This site asks a binder to handle opposite charges and nonpolar surface at once: its strands and loops mix acidic and basic side chains with valine, isoleucine and glycine. The target is a bacterial DUF4160 domain-containing protein, and the binder is an antibody Fv.

Target sequence: MPVLARFYGMVVKMYLQGKEHGMAHIHVIYGECAGVIDVKTGQMLEGDLPAKALTMVREWTAANRDALLEMWETQSFRQLLPLE

Starting design: VH: QITLKESGPTLVKPTQTLTLTCTVSGFSLTKYDVHWIRQPPGKALEWLGVIKKNGDKGYNAAFMSRLTITKDNSKNQVVLTMNNMDPVDTATYYCARSLLFDQILIYWGQGTLVTVSS VL: DIQMTQSPSSLSASVGDRVTITCKASQDIYYDLAWYQQKPGKAPKLLIYDAGTRFTGVPDRFSGSGYGTDFTFTISSLQPEDIATYFCQQYEGDPVTFGQGTKLEIK

The predicted pose of the binder on its target:
């Protein structure tokens, strides 16, 4: 699973597979917690990420939405800048 | 505080069935997967299987003919049953909880040594 | 099954030394590799996941790197409490598999 960024104790990853319904999503690990985030909306679809991590992830996702959507569609992955 | 603790017999005779119980605290078995792993003395860890939050099971093919994993969500218990024990099955047996979505084993029980001997 | 081969199987080093352990996967596992520390008589503890991310509370002298099939674990300055066996684990494929371990001793 490609790692796209690491910041503030978080790891952001994107699946190589799981294309049945085509919803662009990322996986985030934060300590002992994890979540699946909808790229278009920034909402957690499933997981146990705490509220502070969710706020940072939503901000980072919004800043990188176009790049994330491109990588999802092309399955050609690159690292992105961490959250400021 | 998340904890897992293995309990059961420490001595089993060859051909007997081993039953181990993992008692969990601090999380729900309906929300997280629990794995069984063993370690023969001085050897590598071996993954035995998993019982998933939804009740589905995954077994290592090397053990699946004699291995059963079950759980009782209301009792916070996961049960390992292994038939036809042999001296080569002597090991420390662990239960562990993984992270959501990835099989990264972040919480481990203390383990229980099971010796298989006549 | 994806086989994980660790090297070396054992090593001795002095306090303050840089220690390097390698792990090789039999097929591409991308970043899906964890490193564990196991002290005698204890359960393994997670140190590193996703090849290079330290788990919460792990000292920064522990690090990891790699992608694909070749992975490296490093202790930048060995401490007396680091005496343990270290294992890699892949979680890309089923079943999850572990390296055979590296026993680290202090001279």
């Amino acid at each position: 699973m490609p790692v796209l960024a690491r910041f503030y104790g978080m790891v952001v990853k994107m699946y190589l597979q799981g294309k049945e319904h085509g919803m662009a999503h990322i996986h985030v690990i934060y300590g002992e917690c994890a979540g699946v985030i909808d790229v278009k909306t920034g909402q957690m679809l499933e997981g146990d990420l705490p509220a502070k991590a969710l706020t940072m992830v939503r901000e980072w996702t919004a800043a990188n939405r176009d790049a994330l959507l491109e990588m999802w569609e092309t399955q050609s992955f690159r690292q992105l800048l961490p959250l400021e | 505080q998340i904890t897992l603790k293995e309990s059961g017999p420490t001595l089993v005779k060859p051909t007997q069935t081993l039953t181990l119980t993992c008692t969990v605290s601090g999380f729900s078995l309906t929300k997280y997967d629990v794995h069984w792993i063993r370690q023969p003395p001085g050897k590598a860890l071996e993954w035995l299987g998993v019982i998933k939050k939804n009740g589905d099971k995954g077994y290592n093919a090397a053990f699946m003919s004699r291995l059963t994993i079950t759980k009782d969500n209301s009792k916070n218990q996961v049960v390992l049953t292994m038939n036809n024990m042999d001296p080569v099955d002597t090991a420390t047996y662990y239960c562990a909880r993984s992270l959501l979505f990835d099989q990264i084993l972040i919480y481990w029980g203390q383990g229980t040594l099971v010796t298989v001997s006549s | 099954d994806i086989q994980m081969t660790q090297s070396p199987s054992s090593l001795s080093a002095s306090v303050g030394d840089r220690v390097t352990i390698t792990c090789k996967a039999s097929q591409d596992i991308y970043y899906d590799l964890a490193w564990y520390q196991q002290k005698p008589g204890k359960a393994p503890k997670l140190l590193i996941y996703d090849a290079g991310t330290r788990f919460t509370g792990v000292p920064d002298r522990f690090s990891g790197s790699g992608y694909g099939t070749d992975f490296t674990f490093t202790i930048s300055s060995l401490q007396p409490e680091d005496i343990a066996t270290y294992f890699c684990q892949q979680y890309e494929g089923d079943p999850v598999t572990f390296g055979q371990g590296t026993k680290l001793e202090i001279k």

Every structure and outcome here reflects how a computational model sees the interface, and none comes from an experiment. Binder residues are marked VH or VL and numbered sequentially along each chain.

## VL Thr53→Met

Q: VL Thr53 hydrogen-bonds to target Arg6 and rests against Val11. What does methionine do here?

A: Predicted affinity falls sharply, and the starting design remains the running best. The mutant cannot be placed reliably on the target. Methionine lacks the hydroxyl and may be too long for this spot.

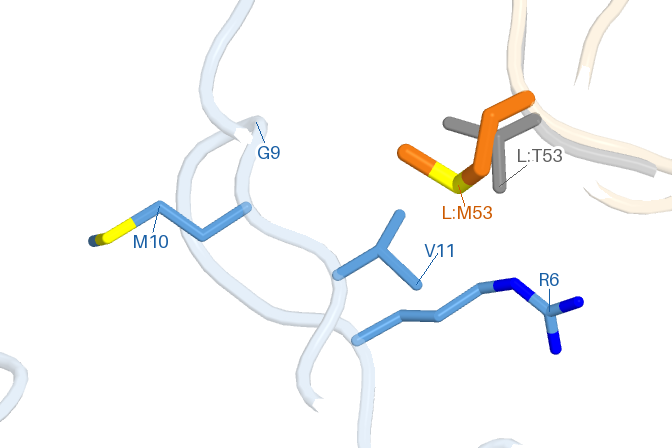
VL Thr53→Met, with the old side chain gray, the new one orange, and target Arg6, Gly9, Met10 and Val11 blue. Dashes in these pictures mark polar contacts in a single prediction; the text counts only contacts that most of the models share.

## VH Tyr32→Arg

Q: VH Tyr32 hydrogen-bonds to target Asp48. How does a positively charged arginine compare?

A: The mutation brings a large fall in predicted affinity and is dropped. No dependable binding geometry emerges, so opposite charges alone are apparently not enough.

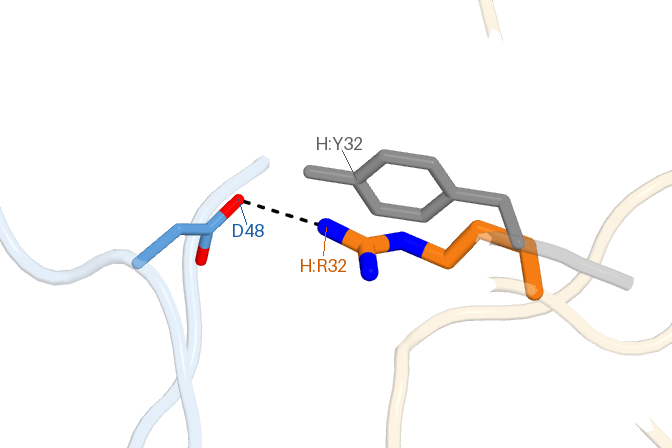
VH Tyr32→Arg beside target Asp48.

## VH Phe101→Arg

Q: In CDR-H3, VH Phe101 lies across target His27, Ala34, Gly35, Val36, Glu46 and Gly47. What follows when arginine replaces it?

A: Predicted affinity falls, so phenylalanine stays. Arginine forms a salt bridge with target Glu46 and a backbone hydrogen bond with Tyr15, but leaves Ala34, Gly35 and Gly47. A flat ring probably covers these small residues better.

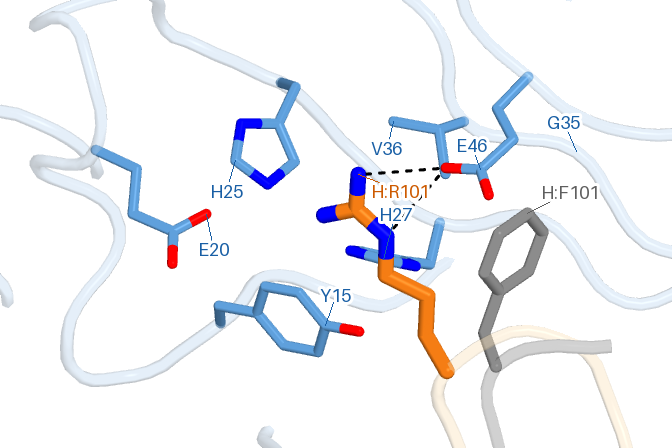
VH Phe101→Arg among target Tyr15, His27, Val36 and Glu46.

## VH Ile106→Pro

Q: VH Ile106, also in CDR-H3, leans on target Glu32. What is the effect of proline?

A: Predicted affinity falls steeply, and isoleucine is retained. There is no trustworthy complex to inspect, but proline restricts the backbone and removes its amide hydrogen, which could distort the loop.

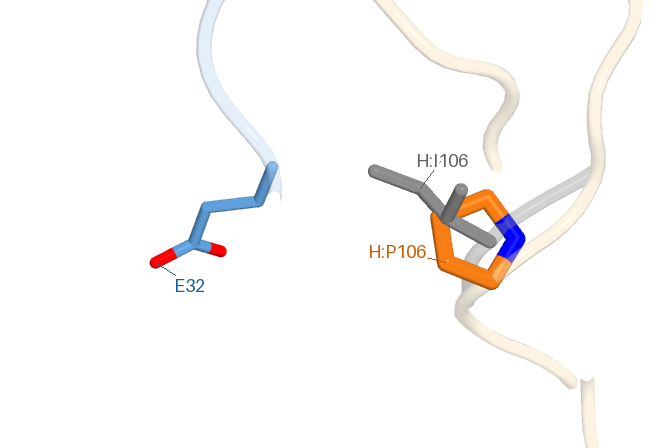
VH Ile106→Pro near target Glu32.

## VH Phe101→Gln, VL Tyr30→Val and VL Tyr31→Ile

Q: VH Phe101 covers the patch around target Gly35. VL Tyr30 touches target Met1 and Leu16, and VL Tyr31 touches target Pro2 and Val3. What if they become glutamine, valine and isoleucine, respectively?

A: Together they make predicted affinity fall, and none is kept. The mutant's placement is uncertain. Lost aromatic surface is a plausible cause, though no single mutation can be blamed.

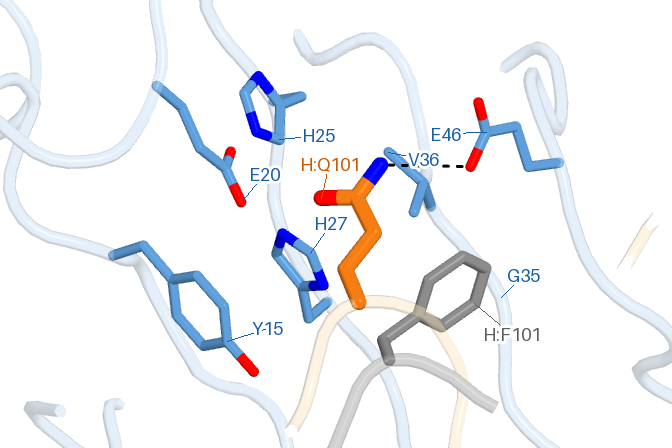
VH Phe101→Gln with target His27, Gly35, Val36 and Glu46.

## VH Phe101→Leu, VL Tyr30→Asn and VL Thr53→Leu

Q: Leucine replaces both VH Phe101, over target Gly35 and its neighbours, and VL Thr53, at target Arg6. Asparagine replaces VL Tyr30, against target Met1 and Leu16. How does this mutant fare?

A: Its predicted affinity falls, leaving the running best unchanged. The binder shifts, losing the VL Thr53 hydrogen bond and the salt bridge from VH Asp102 to target Lys13. VH Leu101 reaches only target Gly35 and Glu46, while VL Asn30 grazes target Leu16. These losses may all contribute.

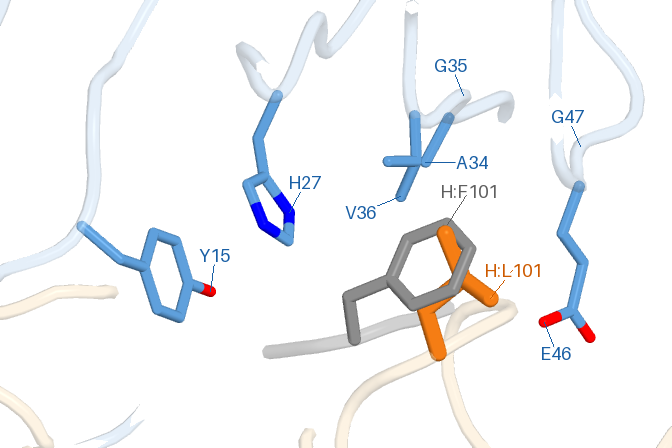
VH Phe101→Leu with target Ala34, Gly35, Val36 and Glu46.

## VH Phe101→Val

Q: What if the only change is valine for VH Phe101, the ring spanning target Ala34 to Val36, Glu46 and Gly47?

A: A large fall in predicted affinity rules it out, and no convincing complex is found. Valine is nonpolar but short, which suggests that the patch needs reach and breadth as well as hydrophobicity.

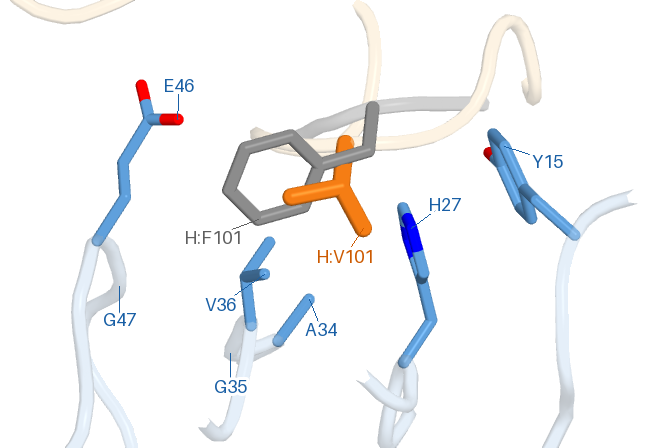
VH Phe101→Val facing target Ala34, Gly35, Val36 and Gly47.

## VH Lys53→Arg

Q: VH Lys53, in CDR-H2, forms a salt bridge with target Glu46. Does it matter if arginine supplies the charge?

A: Predicted affinity rises, and this mutant becomes the running best. The bridge persists, while VH Leu99 loses touch with target Cys33. The contacts do not explain the gain, though arginine's broad guanidinium group may meet the carboxylate at a better angle.

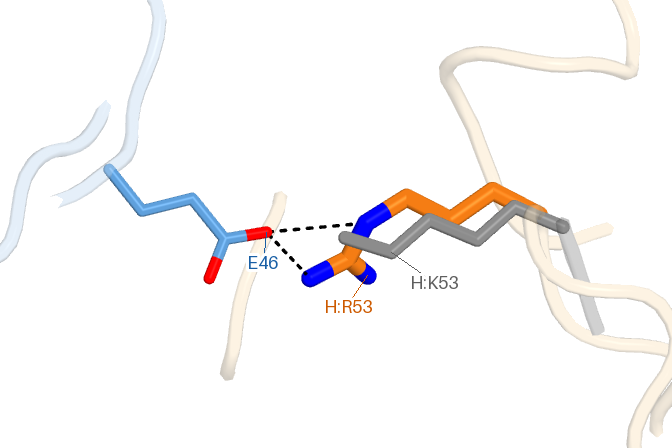
VH Lys53→Arg beside target Glu46.

## VH Leu99→Val, VL Tyr31→Ala and VL Thr53→Ser

Q: VH Leu99 touches target Ile29 and Glu32. VL Tyr31 meets target Pro2 and Val3 and now hydrogen-bonds to Gln79, while VL Thr53 engages target Arg6 and Val11. What happens when they shrink to valine, alanine and serine?

A: Predicted affinity rises, and all three are carried forward. Each touches less of the target, but VL Ser53 keeps the hydrogen bond to target Arg6. Elsewhere, VL Asp32 gains a salt bridge to target Lys13, VL Tyr49 bonds to the backbone of target Gly31, and VL Tyr30 reaches target Pro2. The smaller side chains may jointly let their neighbours settle closer.

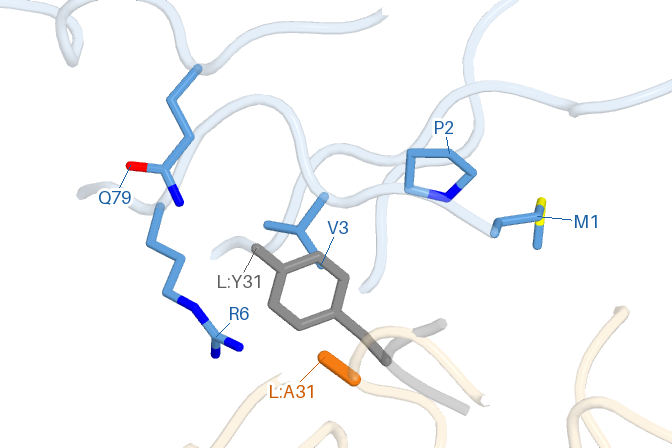
VL Tyr31→Ala with target Pro2, Val3, Arg6 and Gln79.

## VH Arg53→Trp

Q: VH Arg53 pairs with target Glu46. What comes of putting tryptophan there?

A: The result is a fall in predicted affinity, so arginine stays. Tryptophan makes no lasting contact with the target, and the missing salt bridge is the likely cost.

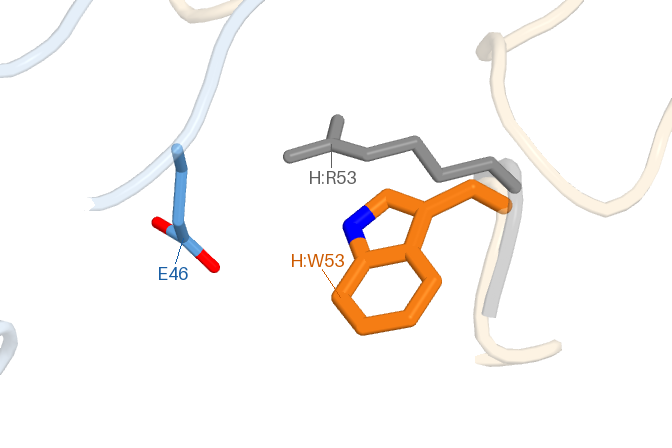
VH Arg53→Trp near target Glu46.

## VH Phe101→Arg, VH Asp102→Leu and VL Pro95→Gly

Q: VH Phe101 covers the target's Gly35 patch, VH Asp102 pairs with target Lys13, and VL Pro95 has no consistent target contact. How do arginine, leucine and glycine do in their places?

A: Predicted affinity falls, and the set is discarded. VH Arg101 bridges to target Glu46 but otherwise touches only Val36. VH Leu102 trades the salt bridge for contact with target Met1 and Ile29. The new interactions apparently do not repay the lost ones.

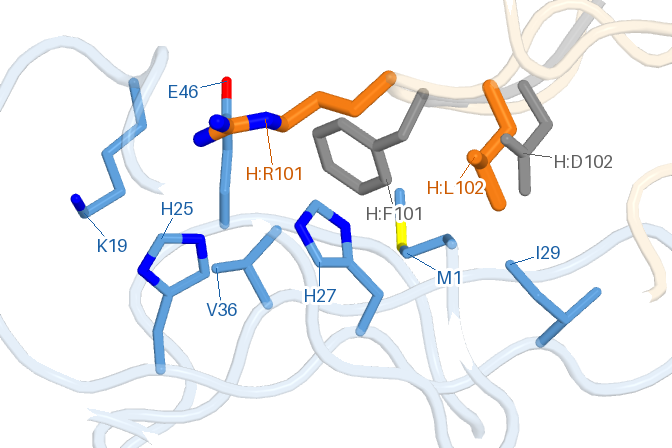
VH Phe101→Arg and VH Asp102→Leu with target Met1, Ile29, Val36 and Glu46.

## VH Tyr32→Lys

Q: VH Tyr32 still hydrogen-bonds to target Asp48. What does lysine change?

A: Predicted affinity holds about level, and tyrosine is kept. Lysine forms a salt bridge with target Asp48, and VH Arg97 gains one with target Glu32, but VH Leu100 leaves target Asp48. Gains and losses may cancel. Why arginine does so much worse, in an earlier background, is unclear.

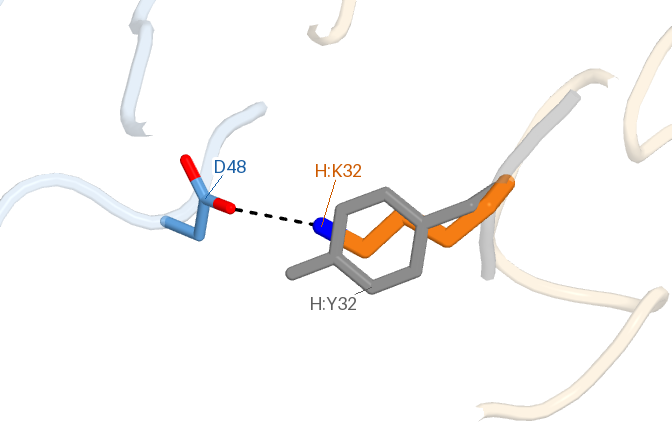
VH Tyr32→Lys beside target Asp48.

## VL Asp50→Gln

Q: VL Asp50, in CDR-L2, forms a salt bridge with target Lys13, touches Val11 and makes a backbone hydrogen bond with Arg6. How does neutral glutamine compare?

A: Predicted affinity rises, giving a new running best. Glutamine keeps the contacts with target Arg6 and Val11, hydrogen-bonds to Lys13 and also reaches Ile29. With VH Asp102 and VL Asp32 already pairing with that lysine, extra packing may be worth more than another negative charge.

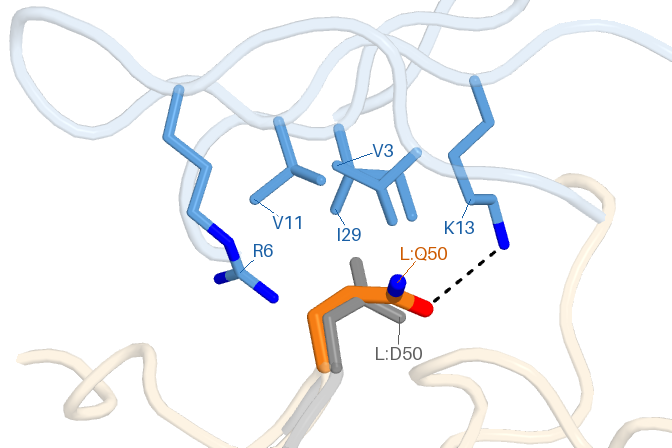
VL Asp50→Gln among target Arg6, Val11, Lys13 and Ile29.

## VL Tyr30→Phe

Q: VL Tyr30 sits against target Met1, Pro2 and Leu16. What happens with phenylalanine, which lacks the hydroxyl?

A: Predicted affinity is essentially unchanged, so tyrosine remains. Phenylalanine touches the same residues, suggesting that the ring does the work.

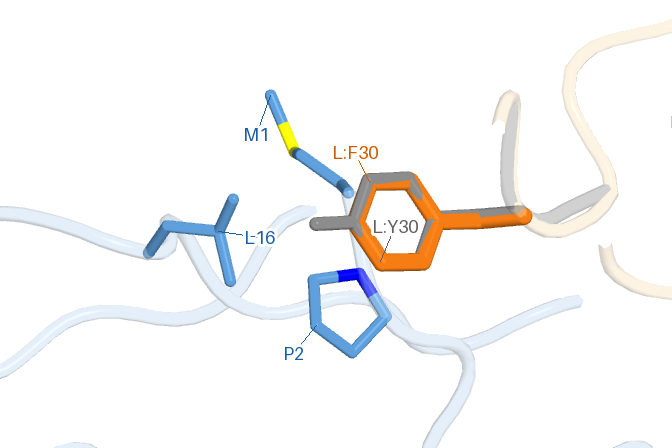
VL Tyr30→Phe with target Met1, Pro2 and Leu16.

## VH Leu100→Tyr, VH Asp102→Tyr and VL Tyr91→Thr

Q: VH Leu100 rests on target Gly47 and Asp48. VH Asp102 pairs with target Lys13, which VL Tyr91 only brushes. What if the first two become tyrosine and the third threonine?

A: Predicted affinity falls, and the running best stands. VH Tyr102 gains packing and a hydrogen bond to target His27 but forfeits the salt bridge, and VL Thr91 has no stable contact. VH Phe101 loses target Ala34, Gly35 and Gly47, perhaps crowded by the new rings on either side.

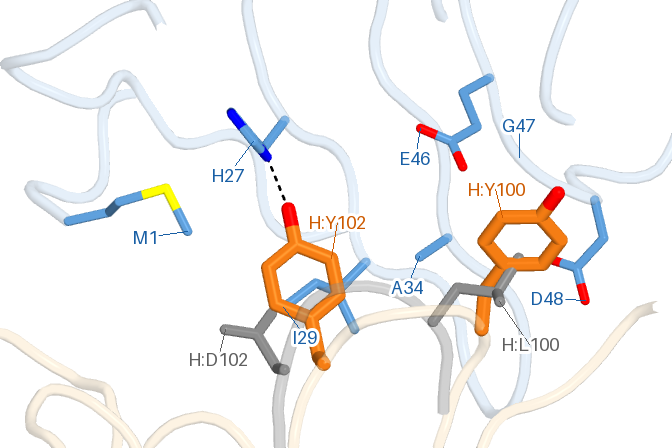
VH Leu100→Tyr and VH Asp102→Tyr with target His27, Ile29, Glu46 and Asp48.

## What this target wants

The overall best design carries VH Lys53→Arg and Leu99→Val with VL Tyr31→Ala, Asp50→Gln and Thr53→Ser. Its predicted affinity is far above the starting design's, and its interface is modelled with confidence.

Final design: VH: QITLKESGPTLVKPTQTLTLTCTVSGFSLTKYDVHWIRQPPGKALEWLGVIKRNGDKGYNAAFMSRLTITKDNSKNQVVLTMNNMDPVDTATYYCARSVLFDQILIYWGQGTLVTVSS VL: DIQMTQSPSSLSASVGDRVTITCKASQDIYADLAWYQQKPGKAPKLLIYQAGSRFTGVPDRFSGSGYGTDFTFTISSLQPEDIATYFCQQYEGDPVTFGQGTKLEIK

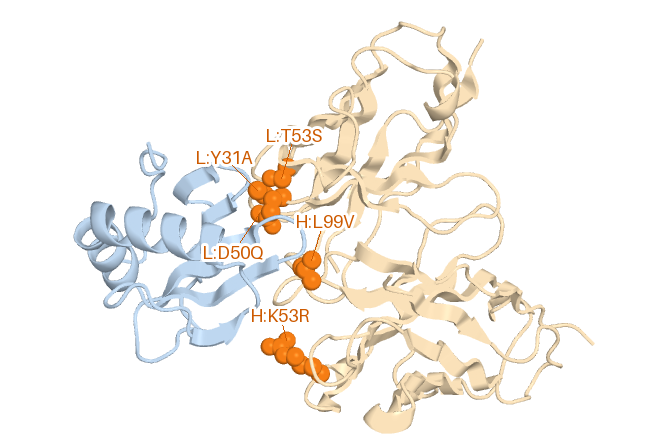
The final complex, with the target pale blue, the binder pale orange and side chains that differ from the start as orange spheres.

The predictions favor a broad aromatic ring at VH 101, over target Ala34 to Val36: every mutant replacing this phenylalanine does worse. At the target's acidic residues, they favor arginine at VH 53 for Glu46, and tyrosine or lysine at VH 32 for Asp48.

At the basic residues, they favor VH Asp102, VL Asp32 and a neutral VL Gln50 around target Lys13, plus a small hydroxyl side chain at VL 53 for target Arg6. Tyrosine or phenylalanine suits VL 30. Smaller residues at VH 99, VL 31 and VL 53 are supported only as a group.

The changes they argue against are proline at VH 106, arginine at VH 32, tryptophan at VH 53, long nonpolar side chains at VL 53 and, more tentatively, bulky neighbours for VH Phe101.